# Mutating an antibody Fv against V-type ATP synthase subunit F

The binder covers a largely helical surface of V-type ATP synthase subunit F from Candidatus Thermoplasmatota, along with a neighboring strand and loops. This surface mixes hydrophobic side chains with charged ones, especially arginines. All structures and binding effects described here come from computer prediction, with no laboratory measurement behind them.

Target sequence: MREMKVVAYGSRSFLSLMSSLGVEVLIEEGSTSALEDALKGDVGIVLVEEGLEGDVKVKRRRGEIYPIVLRIPRPGVVDEGEVKRYYTLMVRRMLGYAMRL

Starting Fv: VH: QVQLVQSGSELKKPGASVRISCKASGYNFKRYFLNWVRQAPGQGLEWMGWIMPLNDIPTYAQAFTGRFVFSLDTSVNTAYLQINSLEAGDTAVYYCARDKTPYSYQMGYWGQGTLVTVSS VL: QSALTQPPSASGSPGQSVTISCTGTSSYMGDPLLLSWYQQHPGSAPKLIIYEASKRPSGVPDRFSGSKSGNTASLTVSGLQAEDEADYYCSSSDLYGIGVFGGGTKLTVL

Modelled complex:
Amino acid sequence: MREMKVVAYGSRSFLSLMSSLGVEVLIEEGSTSALEDALKGDVGIVLVEEGLEGDVKVKRRRGEIYPIVLRIPRPGVVDEGEVKRYYTLMVRRMLGYAMRL
Amino acid sequence: QVQLVQSGSELKKPGASVRISCKASGYNFKRYFLNWVRQAPGQGLEWMGWIMPLNDIPTYAQAFTGRFVFSLDTSVNTAYLQINSLEAGDTAVYYCARDKTPYSYQMGYWGQGTLVTVSS
Amino acid sequence: QSALTQPPSASGSPGQSVTISCTGTSSYMGDPLLLSWYQQHPGSAPKLIIYEASKRPSGVPDRFSGSKSGNTASLTVSGLQAEDEADYYCSSSDLYGIGVFGGGTKLTVL
């Protein structure tokens, strides 16, 4: 929880938006070796772009709840100008949940 | 047409449990946050928390951590509020409410409310 | 006590204007995208009347208006009508999704 990292996994466009929200560990889709390595660290939250959930393999020890894997829904039908607003608000609500554990 | 239809009123004794349902229709259930809001008789609105159906992840206001449990059955587009170890102070109308957009914090659509009465 | 403070009551005569205030900390009041107002008549569910501090959902009369200055949001009801007699709640959340309602304001039309 404290001192735990946030990891984002997804397309380049998804990661660009996660980076703008302050997420520092950014793993591009398909880089499963890099994702596996990142998950060996002290990770509290994994933000995964919808549809890529199957690439996220998490092993937890008994009693552990971390990492919390949060699927981020794709925006569906919205104007291009609204995509950043969509991700900003959606991700902040979901991070707020996980940060309060 | 977005609709949220809640289960009927409940009369319970202290120590019992109750489960309130909120059946959604007219929209993509998985994409919108669903809020729960309490209103005790003669009192104001209290935000209890929300659940995001895609992740099946609840968030609770501090006052509602513990005895209150949000859950879902996405096969029937229904959200549930369970209240365990009922107390007299739990007497209230409980509303479910969907946000106006998938990402906003403005509750645009409301259920009709479910009265729960807890008396000895 | 709620993190959002509203006067407990307000009143006006038909045709007049009434403004209801909602004051909170910058964590709740800093982003107008998170501010909303609800109207509730007795026995009914709340209804969203202002979202994103100043916007009206379809079907809400333009005599309802919202604004924000600093850490205070305001709901103004102009051209008061008898059906405007109701309870009014402001609402917001912090950036991480913890919501709150103000304590509510009972509006009486005299």

Binder residues are labelled HC (heavy chain) or LC (light chain), and unlabelled residues belong to the target. Numbering is sequential along each chain. Each mutant is built on and compared with the parent sequence, meaning the best design up to that point.

## 1. HC F33M

HC Phe33, in CDR-H1, packs against Met90 and Arg93. Methionine here is predicted to weaken binding. The mutant has no reliable pose, but a flexible chain may be a poor substitute for a flat, rigid ring.

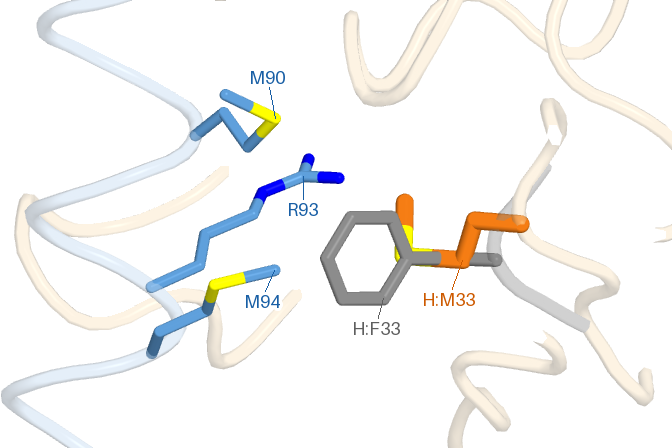
HC F33M beside Met90, Arg93 and Met94, with the old side chain in gray, the new one in orange and target residues in blue. Here and below, any dashes link polar atoms that lie close in one sampled model; some don't hold up in repeat predictions, and the text doesn't count them.

## 2. LC I98D

LC Ile98, in CDR-L3, rests against Arg100. Introducing aspartate lowers predicted binding, and the model cannot place the mutant with confidence. An acid might seem a natural partner for arginine, but the contact may depend on nonpolar packing.

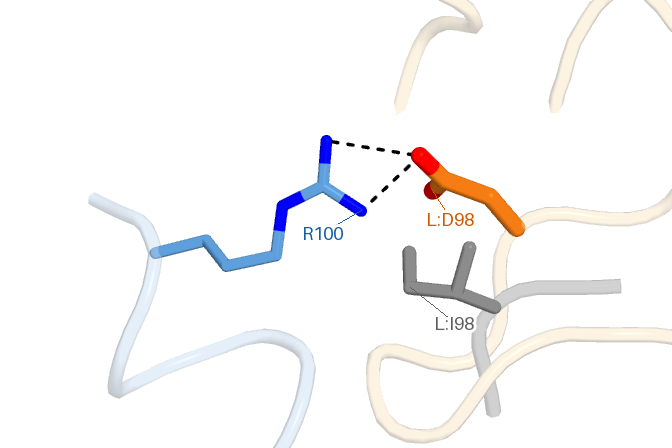
LC I98D beside Arg100.

## 3. HC N55P

HC Asn55, in CDR-H2, packs against Leu70 and Arg71 and hydrogen-bonds to the Arg71 backbone. Given proline here, the binder will likely bind far worse. No dependable pose emerges. Proline cannot donate a hydrogen bond and restricts the backbone, either of which could spoil the fit against the target strand.

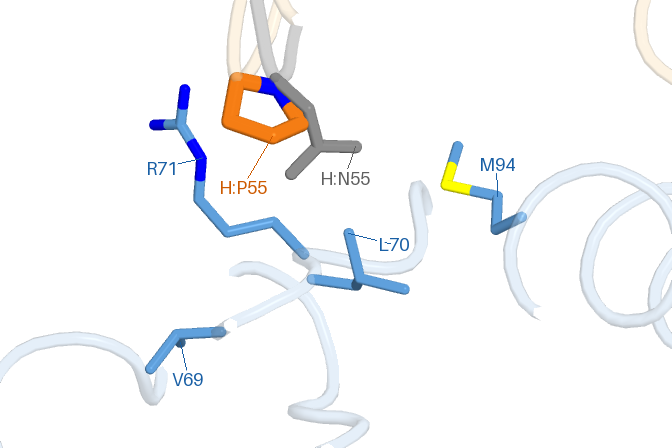
HC N55P, overlaid on the parent's pose, near Val69, Leu70, Arg71 and Met94.

## 4. HC I57Y and HC S104R

HC Ile57, in CDR-H2, leans on Tyr97, while HC Ser104, in CDR-H3, makes a backbone hydrogen bond to Arg93. The double mutant underperforms the parent in predicted binding, and its placement is uncertain. Tyrosine may crowd the site, or arginine may be repelled by Arg93; their effects cannot be separated.

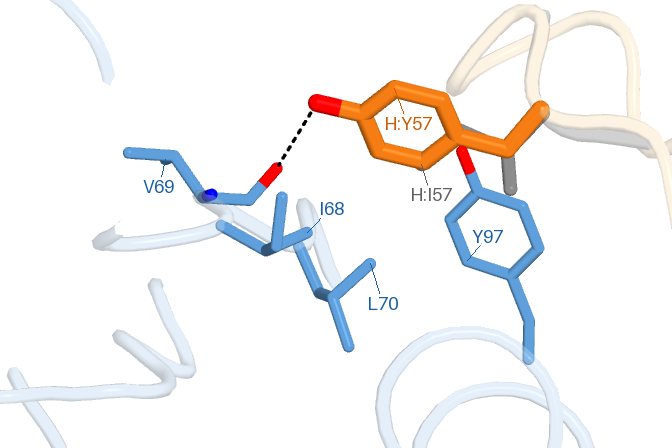
HC I57Y near Ile68, Val69, Leu70 and Tyr97.

## 5. HC R31T

HC Arg31, in CDR-H1, forms a salt bridge with Glu50. In the predictions, threonine appears roughly neutral, so the parent stays. HC Thr31 makes no lasting target contact, suggesting that the salt bridge contributes little.

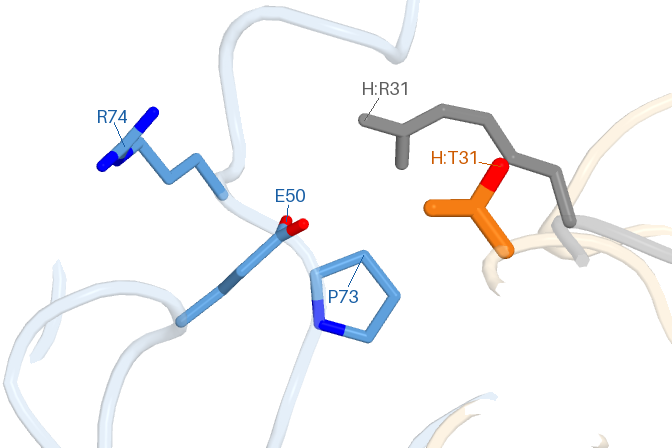
HC R31T near Glu50, Pro73 and Arg74.

## 6. HC L54Q

HC Leu54, in CDR-H2, packs against Arg71 and Pro73, and its backbone hydrogen-bonds to Arg71. Glutamine here weakens modelled binding and leaves the pose unresolved. A polar amide probably covers the proline ring and the arginine's carbon chain less well.

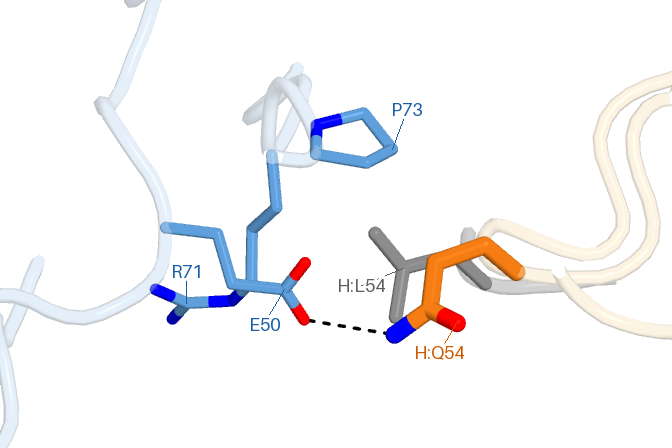
HC L54Q near Glu50, Arg71 and Pro73.

## 7. HC F33Y

This mutation adds a hydroxyl to HC Phe33, the ring against Met90 and Arg93. Introducing it is expected to lower binding, and no trustworthy pose results. Together with the methionine mutant, this suggests a snug site that suits an unsubstituted ring.

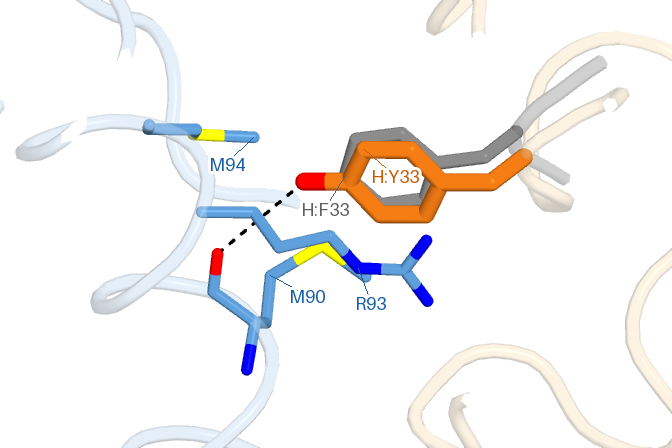
HC F33Y beside Met90, Arg93 and Met94.

## 8. LC G97N

LC Gly97, in CDR-L3, only grazes Arg93. With asparagine here, the binder is predicted to bind worse.

LC Asn97 packs against Arg93 and hydrogen-bonds to the backbones of Arg92 and Arg93. LC Asp31 gains a salt bridge with Arg92, and LC Tyr96 shifts its packing from Gly96 to Arg100. However, HC Tyr103 loses its hydrogen bond to Glu82, and LC Leu33 leaves Arg85. Making room for a side chain may cost more than the new bonds return.

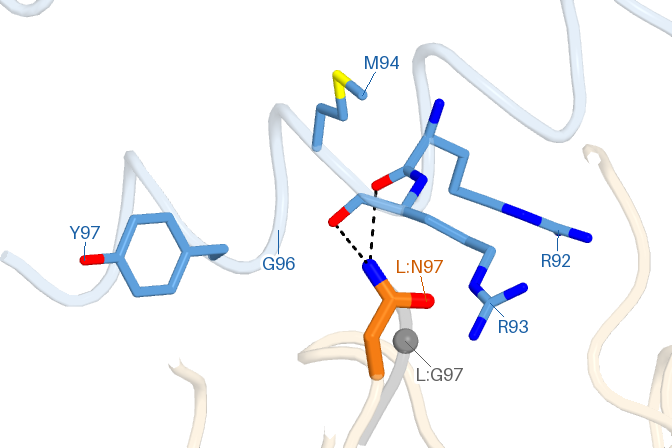
LC G97N near Arg92, Arg93, Met94, Gly96 and Tyr97.

## 9. HC R31Y and LC L95D

HC Arg31 pairs with Glu50, and LC Leu95, in CDR-L3, brushes Arg92 and Arg93. The mutant's predicted binding parallels that of the parent, which is retained.

HC Tyr31 packs against Glu50, Pro73 and Val77, while HC Lys30 takes over the salt bridge. LC Asp95 hardly reaches Arg92. Hydrogen bonds from HC Tyr103 to Glu82 and from LC Tyr96 to Arg100 disappear, so gains and losses may cancel.

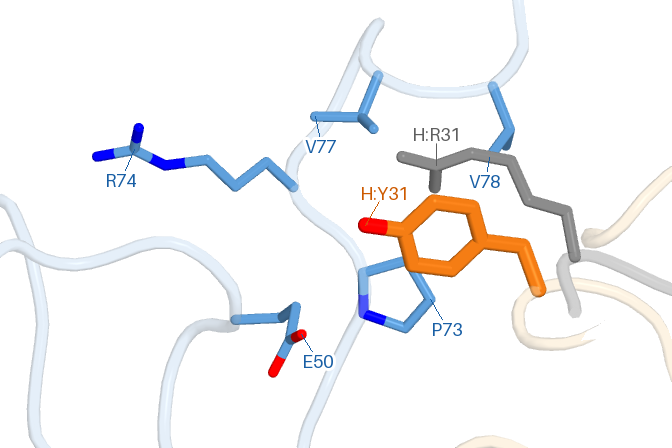
HC R31Y near Glu50, Pro73, Arg74 and Val77.

## 10. HC M52F

HC Met52, in CDR-H2, lies against Met90 and Met94. Phenylalanine appears to boost predicted binding greatly, and this mutant becomes the parent sequence.

The ring keeps both methionine contacts and also reaches Pro73. HC Ile57 gains packing against Met94, although LC Tyr96 loses its backbone hydrogen bond to Arg100. The broader, stiffer side chain probably fills this hydrophobic patch more completely.

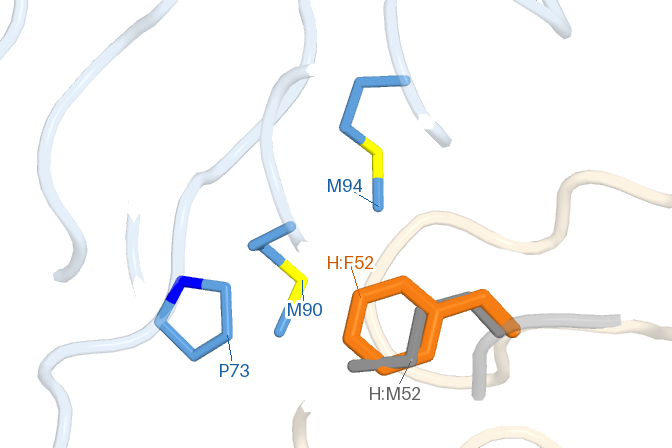
HC M52F beside Pro73, Met90 and Met94.

## 11. HC R31G and HC Y105L

In this parent, HC Arg31 pairs with Glu50 and hydrogen-bonds to the Arg74 backbone. HC Tyr105, in CDR-H3, packs against Leu89 and Arg93 and hydrogen-bonds to the Leu89 backbone. Together, the mutations weaken computed binding.

HC Gly31 has no stable contact, and HC Leu105 keeps only Arg93. HC Tyr103 and LC Leu33 gain packing, but HC Phe52 loses Met90, and HC Ile57 loses Leu70 and Met94. Earlier tolerance at HC 31 makes the loss of HC Tyr105 the likelier cause, though glycine could also loosen CDR-H1.

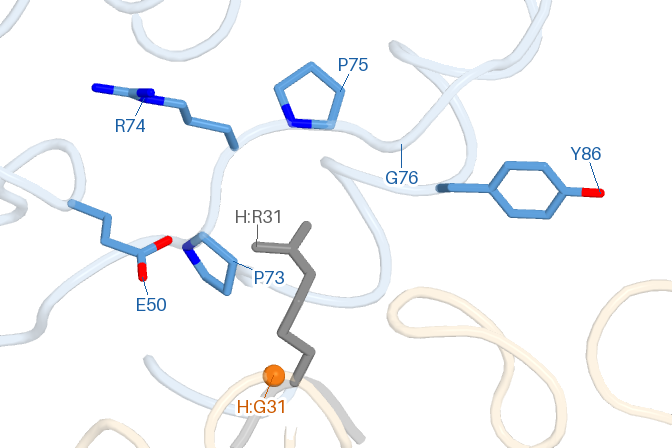
HC R31G near Glu50, Pro73, Arg74 and Tyr86.

## 12. HC P58F

HC Pro58, in CDR-H2, makes only glancing contact with Tyr97. Introducing phenylalanine raises predicted binding, and the mutation is carried forward.

The ring is just as marginal to Tyr97, and the only new interaction brings LC Lys55 near the like-charged Arg85. The contacts do not explain the gain; removing proline may let the loop settle differently.

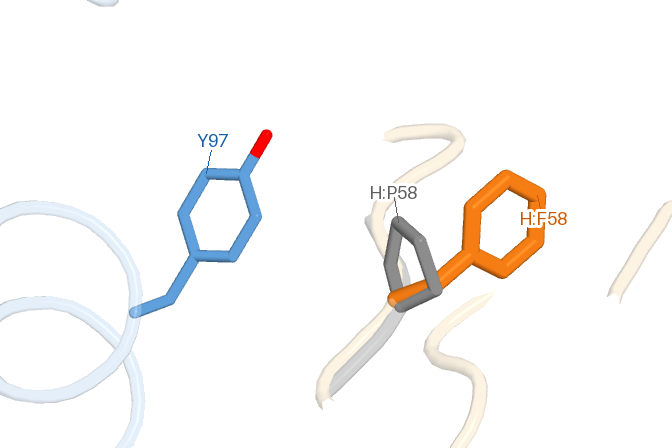
HC P58F near Tyr97.

## 13. LC E52Q and LC L95W

LC Glu52, in CDR-L2, forms a salt bridge with Arg85, and LC Leu95 skims Arg92. Given both mutations, the binder will likely bind about as well as before, so neither is kept.

LC Gln52 retains only faint contact with Arg85. LC Trp95 packs against Arg92 and the target's Leu95, which LC Tyr96 now touches too. Added packing may offset the lost charge pair.

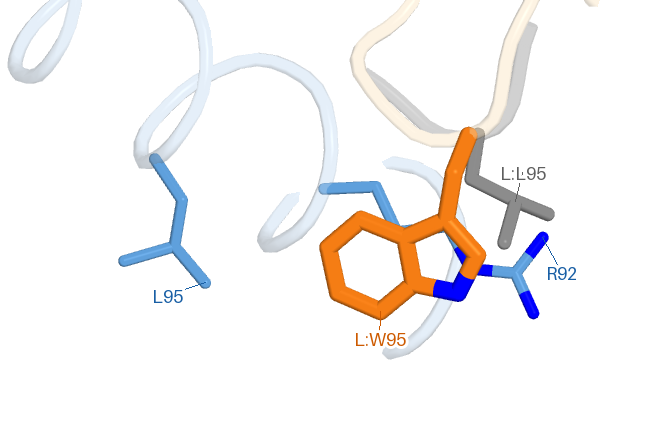
LC L95W beside target residues Arg92 and Leu95.

## 14. HC L54Y and LC L33E

HC Leu54 packs against Arg71 and Pro73, with a backbone hydrogen bond to Arg71. LC Leu33, in CDR-L1, rests on Arg85. This mutant outperforms the parent in predicted binding and replaces it.

HC Tyr54 keeps the leucine's contacts and extends to Glu50, while LC Glu33 adds a salt bridge to its packing against Arg85. HC Arg31 loses its bond to Arg74, and HC Ile57 leaves Leu70. Wider ring coverage and charge pairing could each help, but neither mutation is tested alone.

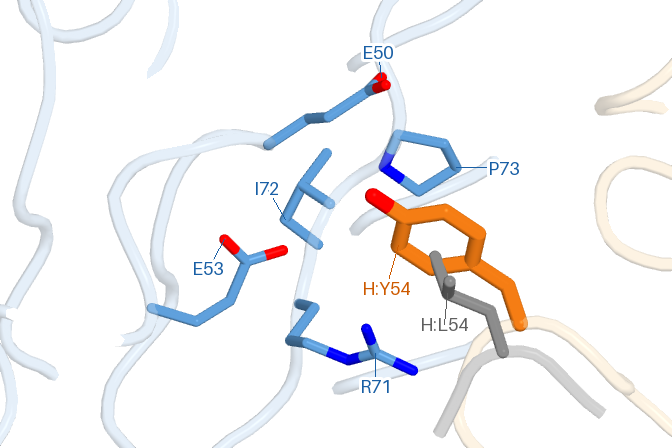
HC L54Y near Glu50, Glu53, Arg71, Ile72 and Pro73.

## 15. HC R31Y

Tyrosine again replaces HC Arg31, the salt-bridge partner of Glu50, this time as a single mutation. It appears neutral in the model and is not kept. HC Tyr31 hydrogen-bonds to Glu50 and packs against Pro73, apparently an even exchange at a tolerant position.

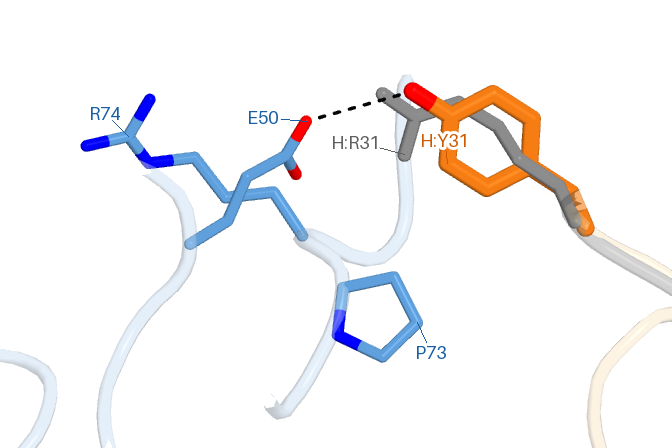
HC R31Y near Glu50, Pro73 and Arg74.

## 16. HC F58Y

HC Phe58 sits at the fringe of the interface, scarcely meeting Tyr97. Tyrosine leaves predicted binding essentially as it is, and the parent stands. The contact remains faint, so the hydroxyl probably finds no target partner.

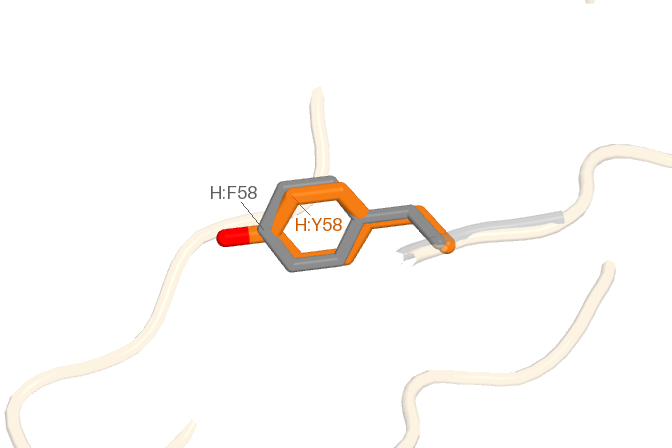
HC F58Y, with no target residue close enough to be drawn.

## 17. HC F58W and LC E33L

HC Phe58 grazes Tyr97, while LC Glu33 packs against Arg85 and forms a salt bridge with it. Introducing both mutations is expected to leave binding about the same, so neither is adopted.

HC Trp58 stays peripheral, LC Leu33 keeps the packing without the salt bridge, and HC Asn55 loses contact with Leu70. This hints that HC Tyr54 matters more than LC Glu33 in mutant 14, although tryptophan could be masking a loss.

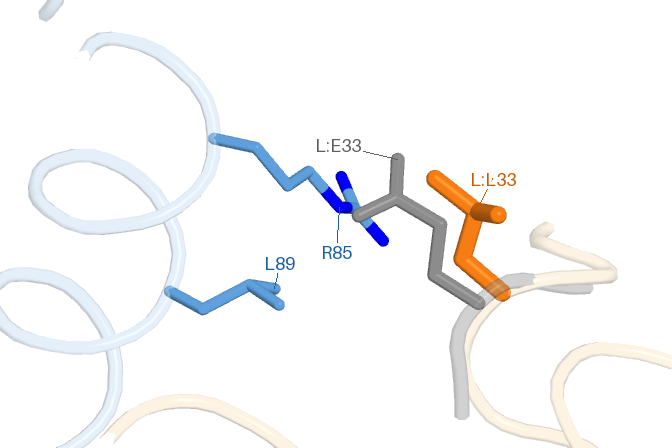
LC E33L near Arg85 and Leu89.

## The best design

Mutant 14 is the best overall, carrying HC M52F, HC L54Y, HC P58F and LC L33E. It is predicted to bind far better than the starting Fv, with a confidently modelled interface.

Final Fv: VH: QVQLVQSGSELKKPGASVRISCKASGYNFKRYFLNWVRQAPGQGLEWMGWIFPYNDIFTYAQAFTGRFVFSLDTSVNTAYLQINSLEAGDTAVYYCARDKTPYSYQMGYWGQGTLVTVSS VL: QSALTQPPSASGSPGQSVTISCTGTSSYMGDPELLSWYQQHPGSAPKLIIYEASKRPSGVPDRFSGSKSGNTASLTVSGLQAEDEADYYCSSSDLYGIGVFGGGTKLTVL

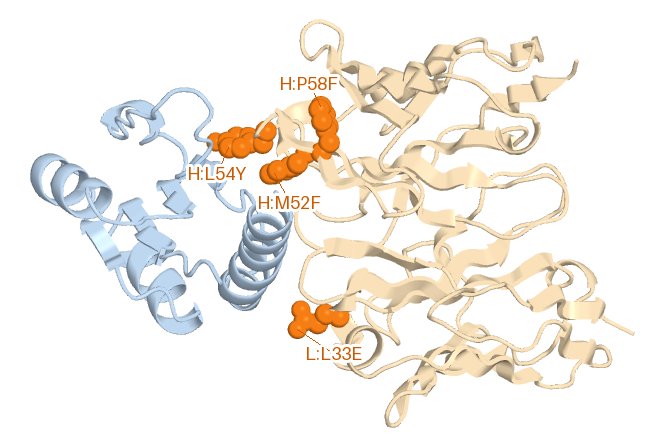
The final complex, with the target in pale blue, the binder in pale orange and side chains that differ from the start as orange spheres.

## What this target wants

The predictions favor aromatic packing over Pro73, Met90 and Met94. Phenylalanine at HC 52 gives the largest gain, and phenylalanine at HC 33 is preferred to methionine or tyrosine. Along the target strand, they favor a ring or nonpolar side chain at HC 54 and asparagine at HC 55, both hydrogen-bonded to Arg71. HC 58 prefers an aromatic residue to proline, for reasons that remain unclear.

On the helical face, the best design uses HC Ile57 against Met94 and Tyr97, and HC Tyr103 against Glu82, Arg85, Tyr86 and Leu89. Acids meet the arginines: HC Asp99 pairs with Arg93, LC Asp31 with Arg92, and LC Glu33 and LC Glu52 with Arg85. Not every salt bridge seems necessary, and HC 31 accepts threonine or tyrosine.

The predictions argue against proline at HC 55, glutamine at HC 54, asparagine in place of LC Gly97, and aspartate in place of LC Ile98, even beside an arginine. They also disfavor HC I57Y with HC S104R and HC R31G with HC Y105L, though only as pairs.